Biochemist: How does an antibody grip a largely helical surface where hydrophobic side chains lie among both acids and bases? That is the problem posed by this site on a type 11 methyltransferase from Cytophagales.

The target sequence, possibly a single domain, is: MVEVFKTNISRNHQAERMVILLRKAFPVYQVNFDLEDCDKILRVKTRNIAVDPDNIIQIFTDYGFKCEVLADTVHEV

The starting antibody Fv is: VH: QVQLVQSGAEVKKPGASVKVSCKASGYTFDDYILHWVRQAPGQGLEWMGWIDPELDQTNFAQIFQGRVTLTRDTSISTAYMDLNRLKSDDTAVYYCARGLSIFIPYHPHAMAVWGAGTTVTVSS VL: DIQMTQSPSSLSASVGDRVTITCQASQDIRKNLNWYQQQPGKAPKLLIYDASSLHTGVPSRFSGSGSGTDFTFTISSLQPEDIGTYYCQQRRSGITFGGGTKLEIK

Co-folded model of the target and the binder:
Amino acid sequence: MVEVFKTNISRNHQAERMVILLRKAFPVYQVNFDLEDCDKILRVKTRNIAVDPDNIIQIFTDYGFKCEVLADTVHEV
Amino acid sequence: QVQLVQSGAEVKKPGASVKVSCKASGYTFDDYILHWVRQAPGQGLEWMGWIDPELDQTNFAQIFQGRVTLTRDTSISTAYMDLNRLKSDDTAVYYCARGLSIFIPYHPHAMAVWGAGTTVTVSS
Amino acid sequence: DIQMTQSPSSLSASVGDRVTITCQASQDIRKNLNWYQQQPGKAPKLLIYDASSLHTGVPSRFSGSGSGTDFTFTISSLQPEDIGTYYCQQRRSGITFGGGTKLEIK
Repeated sequence: MVEVFKTNISRNHQAERMVILLRKAFPVYQVNFDLEDCDKILRVKTRNIAVDPDNIIQIFTDYGFKCEVLADTVHEV
Repeated sequence: QVQLVQSGAEVKKPGASVKVSCKASGYTFDDYILHWVRQAPGQGLEWMGWIDPELDQTNFAQIFQGRVTLTRDTSISTAYMDLNRLKSDDTAVYYCARGLSIFIPYHPHAMAVWGAGTTVTVSS
Repeated sequence: DIQMTQSPSSLSASVGDRVTITCQASQDIRKNLNWYQQQPGKAPKLLIYDASSLHTGVPSRFSGSGSGTDFTFTISSLQPEDIGTYYCQQRRSGITFGGGTKLEIK
């Protein structure tokens, strides 16, 4: 399962903080940023558990960042 | 076993500042968001802000921005709320409250554990 | 800023009655709403989180429902210990409490 998010994370240290928070909050998720992408991409991978994007978006909002699911992302169960 | 123990009542004059402490026990202090909520006499609950003790990250209600400071000392599992430039309408009971776990599911803003409250009276 | 309007502001009911309290958000908050009870002279107590999830140790006579802007809190059979003021709280954007509903037992 893979979910892809657009973010406004602009600096590496911000991404590192968010990775720490996301791994702590969601220990079964694999998370990676691609800050070279114009959308400042977050990728969230899981084995067999569906990703709940609202919880991910909420943690970004709580810490002063923006996060939204990218359009046209395919979900598989 | 999980407890939040708050400092004692305060009486202050207008223009002064107050610092309320909240000592946590029975859990890993760094793993939970702490909220501060106040209640004026006969009134409802008013959220002031929260702190993430691990990251020292804070968030405030707009009306308190610039007047409230939230801090913590992780070595003694204690959070602090400082409110400055006190006015008479700041007279209230001030609560600290711990959210649910920040782990899955993410619910740090459901306030599951509360201190007993600290009465702050602001009078001339 | 999201405003939360509770209704009624107060009510009085008998032991065994079904009690319903409503909460309305000024904009869509999905299911991001919590319910609390505050007995006189005590700190608030979490009852329900995320609209309908019962917090650990809370009796099953308490329930919550709704999504979007309209939320309902129900006590299926009122008990003497259920006195107090009930608050809803949104967590979608910032944090806002409703004005409270004072529940008295006849």

Structural biologist: It has to cover nonpolar patches while giving nearby charges water or a partner. All structures and effects here are computed predictions, plausible but unconfirmed by measurement. Numbering runs sequentially along each chain, without an antibody scheme. Each mutant is compared with the template, the best design so far.

Biochemist: What does heavy-chain Y106D do?

Structural biologist: Tyr106 in CDR-H3 lies against target Asn55, Gln58 and Ile59 and hydrogen-bonds to Asp62. The mutant is predicted to bind far worse. No reliable pose emerges, but aspartate probably sacrifices the ring's packing and repels target Asp62.

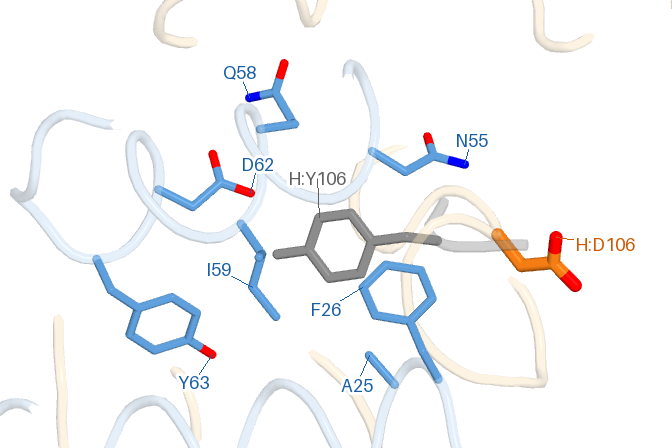
Heavy-chain Y106D overlaid on the template pose near target Asn55, Gln58, Ile59 and Asp62, with the old side chain gray, the new orange and target residues blue. Only one of the repeated predictions is pictured each time, with dashes for its possible hydrogen bonds; the description keeps to bonds found in a majority of the models.

Biochemist: And heavy-chain W50H?

Structural biologist: Tryptophan here in CDR-H2 rests on target Asp62 and Tyr63. Predicted affinity decreases. The mutant's placement is uncertain, though a smaller, more polar ring may cover that patch poorly.

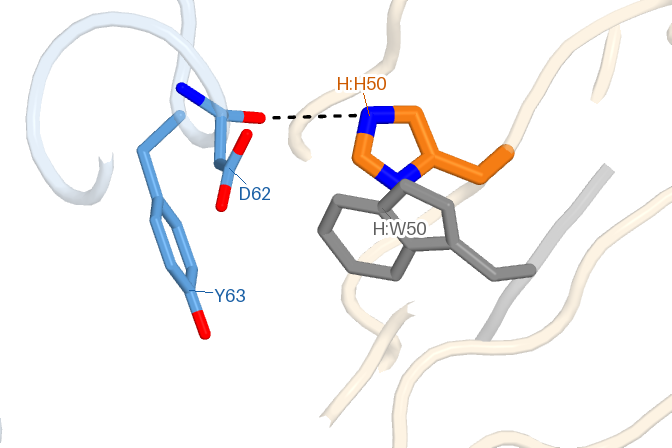
Heavy-chain W50H beside target Asp62 and Tyr63.

Biochemist: What about heavy-chain F103Y with light-chain R91I?

Structural biologist: Phe103 in CDR-H3 grazes target Lys24, and Arg91 in CDR-L3 grazes target Gln58. The pair is predicted to be deleterious. There is no trustworthy pose, and neither change can be blamed separately.

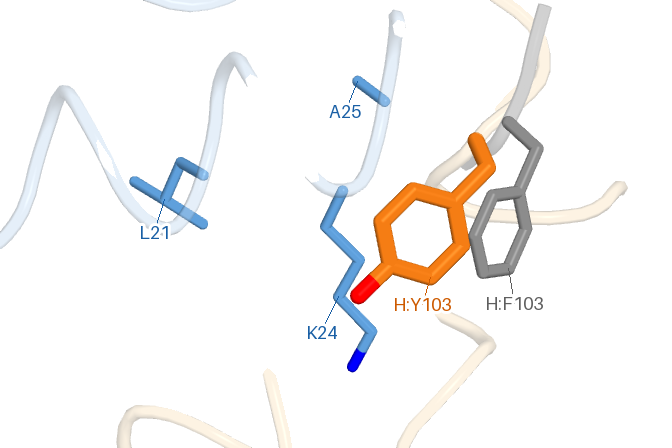
Heavy-chain F103Y overlaid on the template pose near target Leu21, Lys24 and Ala25.

Biochemist: And heavy-chain F103S alone?

Structural biologist: Replacing the ring that grazes target Lys24 is predicted to be neutral. Serine just reaches target Lys24 and Ala25, so the ring seems to contribute little in this pose.

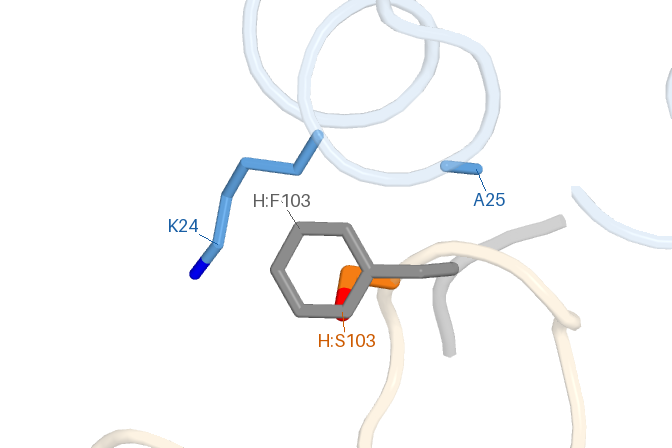
Heavy-chain F103S beside target Lys24 and Ala25.

Biochemist: How does heavy-chain D31G fare?

Structural biologist: This CDR-H1 aspartate makes marginal contact with target Lys24. Predicted affinity holds about level. Glycine has no lasting contact, suggesting that the acid is dispensable.

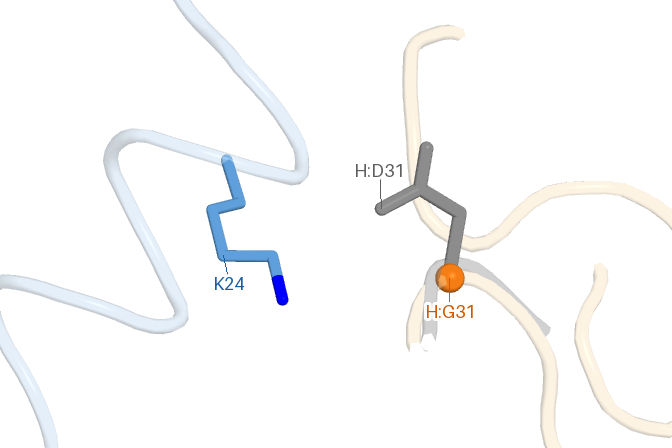
Heavy-chain D31G near target Lys24.

Biochemist: What of heavy-chain I33V and I102V together?

Structural biologist: Ile33 in CDR-H1 brushes target Tyr63, while Ile102 in CDR-H3 leans on target Lys24. The mutant comes out about even in the prediction. Both valines keep those contacts, although heavy-chain Tyr106 stops packing against target Gln58. Modest trimming seems tolerated, and the starting design remains the template.

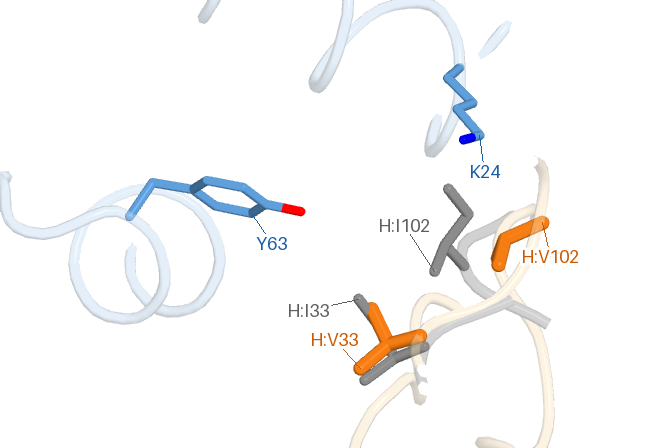
Heavy-chain I33V and I102V with target Lys24 and Tyr63.

Biochemist: What does light-chain N32R do?

Structural biologist: This CDR-L1 asparagine scarcely reaches target Gln58. The change is predicted to improve binding. Arginine forms a salt bridge with target Asp54 and hydrogen bonds with Asn55 and Gln58, while heavy-chain Gln57 gains a hydrogen bond to the target's Tyr63 backbone. Length and positive charge probably suit this acidic, polar stretch. This mutant becomes the template.

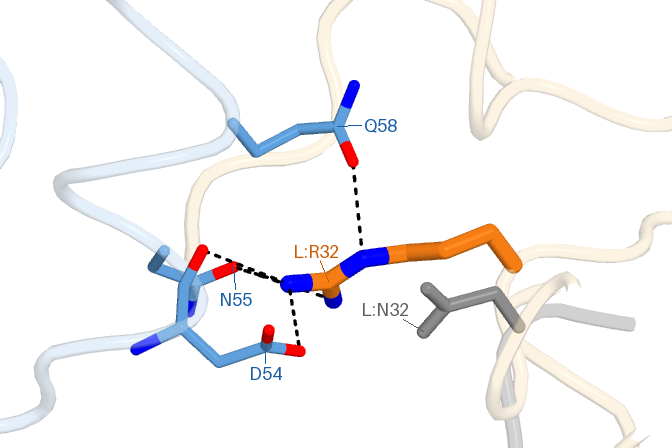
Light-chain N32R with target Asp54, Asn55 and Gln58.

Biochemist: And heavy-chain Y106F?

Structural biologist: The tyrosine now sits against target Gln58, Ile59 and Asp62, hydrogen-bonding to the last. Predicted affinity increases greatly, and the change is carried forward. The pose shifts, placing phenylalanine against target Ala25 and Ile59.

Heavy-chain Ile33 gains packing with target Tyr63, and heavy-chain Trp50 with target Gly64. Heavy-chain Asp52 trades its hydrogen bond to target Tyr63 for a salt bridge to target Arg17. Meanwhile, heavy-chain Glu54 loses its bridge to target Lys24, and heavy-chain Leu55 leaves target Leu21. Removing the hydroxyl may let the ring settle on a more hydrophobic spot, which aspartate could not exploit.

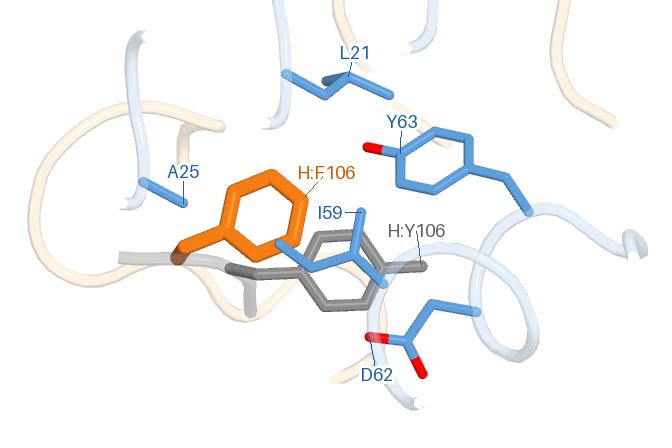
Heavy-chain Y106F near target Ala25, Ile59 and Asp62, with the old binder overlaid on the new pose.

Biochemist: What happens with heavy-chain I102G?

Structural biologist: In this template, the isoleucine contacts target Leu21. The mutant comes out behind in the prediction. Glycine has no steady partner and the pose moves. Heavy-chain Trp50, Glu54 and Leu55 lose packing contacts, though heavy-chain Asp52 regains its bond to target Tyr63. Unlike valine, glycine may be too small and flexible to brace the loop.

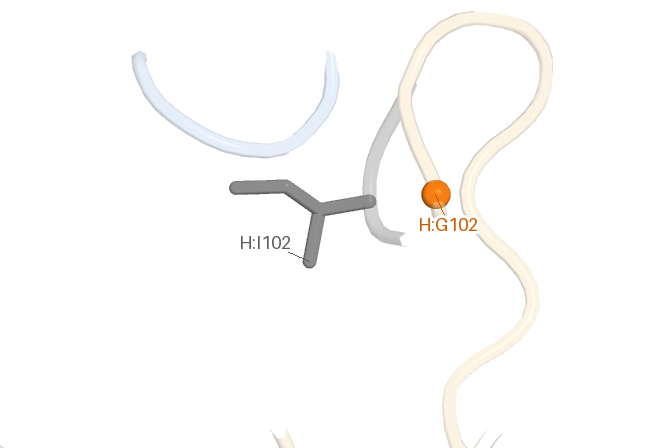
Heavy-chain I102G, with the old binder overlaid on the new pose.

Biochemist: And heavy-chain L100M?

Structural biologist: This CDR-H3 leucine makes no persistent target contact. The change is predicted to be neutral and is not kept. Methionine makes none either, which probably explains the indifference.

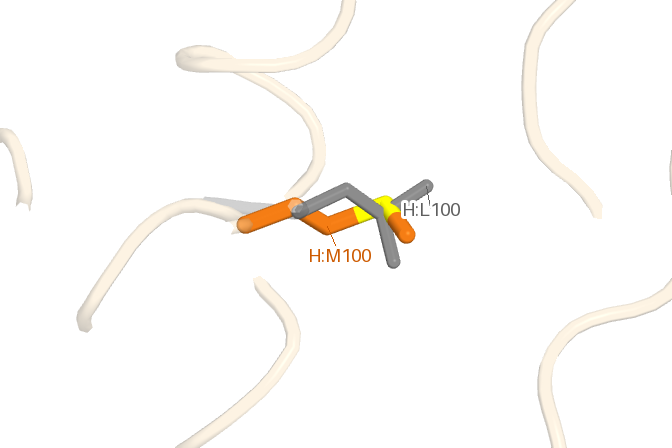
Heavy-chain L100M in close-up.

Biochemist: What about heavy-chain A110V with light-chain R92K?

Structural biologist: Ala110 in CDR-H3 has no steady target contact. Arg92 in CDR-L3 forms a salt bridge with target Asp54 and hydrogen-bonds to Gln58 through both side chain and backbone. The mutant is predicted to bind better and becomes the template. Valine remains unengaged, and lysine keeps only the backbone bond.

Elsewhere, heavy-chain Ile102 gains a backbone hydrogen bond to target Tyr63, heavy-chain Phe106 meets target Gln58, and light-chain Arg30 hydrogen-bonds to target Asn55. Heavy-chain Glu54, Ile102 and Phe103 lose packing against target Arg17, Leu21 and Lys24, respectively. The benefit may come from the loops resettling, but neither change can take sole credit.

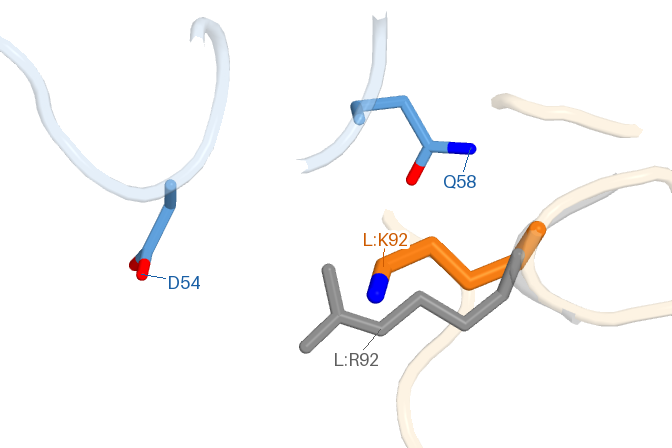
Light-chain R92K with target Asp54 and Gln58.

Biochemist: How does heavy-chain F103T fare?

Structural biologist: The phenylalanine now makes a backbone hydrogen bond to target Lys24. The change is predicted to impair binding severely. Threonine has no stable contact, heavy-chain Ile102 loses its packing and bond with target Tyr63, and heavy-chain Glu54 touches target Arg17 without its salt bridge. Since serine is tolerated in the starting design, the rearranged loop may depend more on phenylalanine, or accommodate threonine's branching poorly.

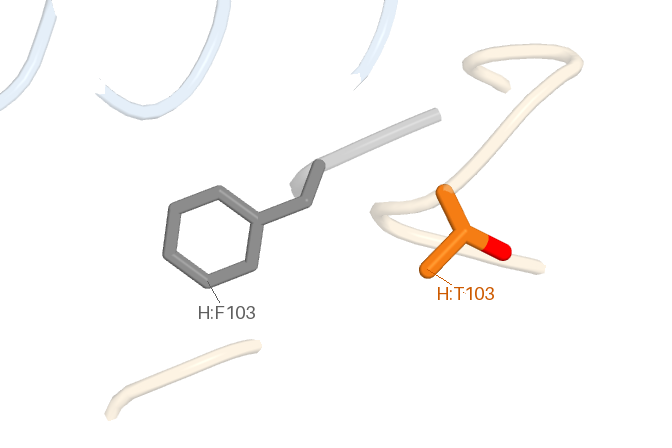
Heavy-chain F103T, with the old binder overlaid on the new pose.

Biochemist: And heavy-chain D31E together with F103E?

Structural biologist: The aspartate has no steady contact here, while the phenylalanine has that backbone bond to target Lys24. Predicted affinity decreases. Heavy-chain Glu31 skims target Arg17, and heavy-chain Glu103 finds no regular partner. The same links to target Tyr63 and Arg17 break as with threonine, although heavy-chain Ile104 gains packing against target Lys24 and Ala25. That resemblance suggests a disturbed CDR-H3, but the changes are not isolated.

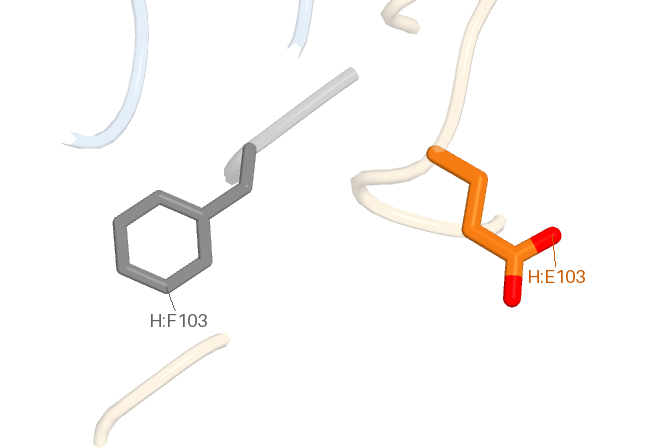
Heavy-chain F103E, with the old binder overlaid on the new pose.

Biochemist: What does heavy-chain I102D do?

Structural biologist: The isoleucine lies against target Arg17 and Tyr63, with a backbone bond to the latter. The mutant is predicted to bind worse. Aspartate holds neither. Heavy-chain Pro105 leaves target Lys24 and Ala25, and heavy-chain Glu54 loses its salt bridge, despite some new packing elsewhere. The position apparently needs nonpolar bulk, even beside an arginine.

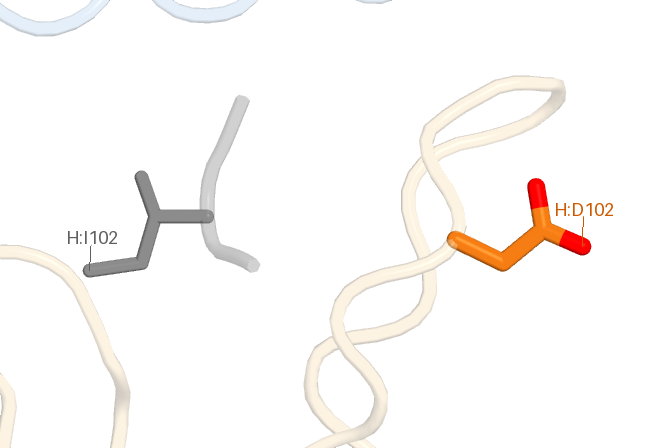
Heavy-chain I102D, with the old binder overlaid on the new pose.

Biochemist: And heavy-chain I102R?

Structural biologist: It replaces the same isoleucine against target Arg17 and Tyr63, and is predicted to be strongly deleterious. The new arginine makes no lasting contact. Light-chain Arg32 loses a salt bridge to target Asp62 while gaining a hydrogen bond to Asn55. A long cation may fit poorly and be repelled by target Arg17.

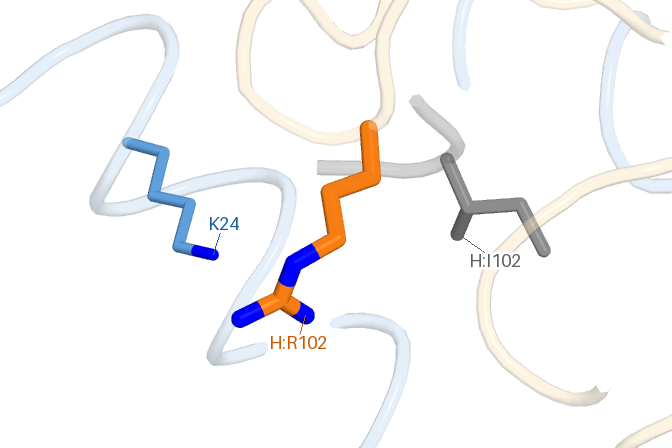
Heavy-chain I102R near target Lys24, with the old binder overlaid on the new pose.

Biochemist: What about light-chain R30N?

Structural biologist: This CDR-L1 arginine rests against target Asp54 in a salt bridge and hydrogen-bonds to Asn55. Predicted affinity is essentially unchanged, so the template stays. Asparagine loses those interactions, so the contacts don't explain the result.

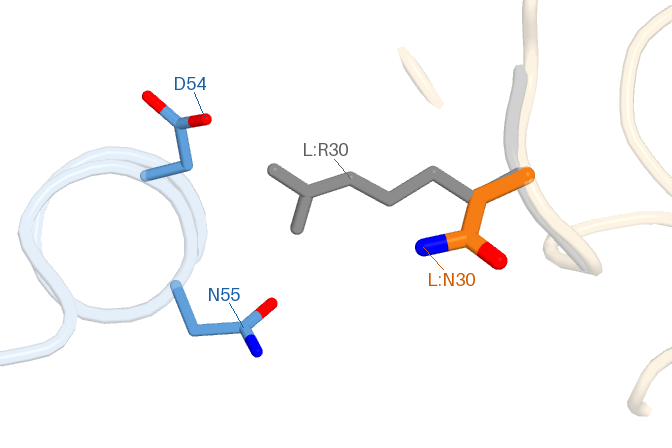
Light-chain R30N with target Asp54 and Asn55.

Biochemist: Which design is best overall?

Structural biologist: The one carrying heavy-chain Y106F and A110V with light-chain N32R and R92K. It is predicted to bind far better than the start, with a confidently modelled interface.

Its sequence is: VH: QVQLVQSGAEVKKPGASVKVSCKASGYTFDDYILHWVRQAPGQGLEWMGWIDPELDQTNFAQIFQGRVTLTRDTSISTAYMDLNRLKSDDTAVYYCARGLSIFIPFHPHVMAVWGAGTTVTVSS VL: DIQMTQSPSSLSASVGDRVTITCQASQDIRKRLNWYQQQPGKAPKLLIYDASSLHTGVPSRFSGSGSGTDFTFTISSLQPEDIGTYYCQQRKSGITFGGGTKLEIK

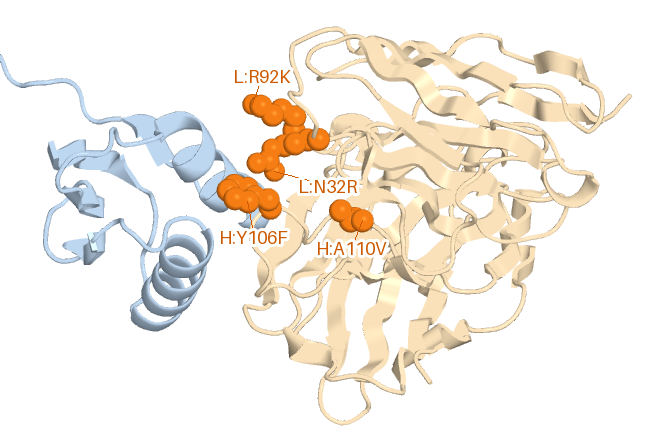
The whole final complex, with the target pale blue, the binder pale orange and side chains that differ from the start as orange spheres.

Biochemist: So what does this target want from a binder?

Structural biologist: The predictions favor a hydrophobic CDR-H3 flanked by complementary charges. On the heavy chain, that means phenylalanine at 106 against target Ala25 and Ile59, a branched aliphatic residue at 102 against target Arg17 and Tyr63, and tryptophan at 50 over target Tyr63 and Gly64. In the final pose, they also favor keeping heavy-chain Phe103.

Around that core, heavy-chain Asp52 and Glu54 pair with target Arg17, and light-chain Arg32 pairs with target Asp62, whereas light-chain Arg30 appears replaceable. The predictions argue against glycine or charge at heavy-chain 102, aspartate at 106, histidine at 50 and threonine at 103.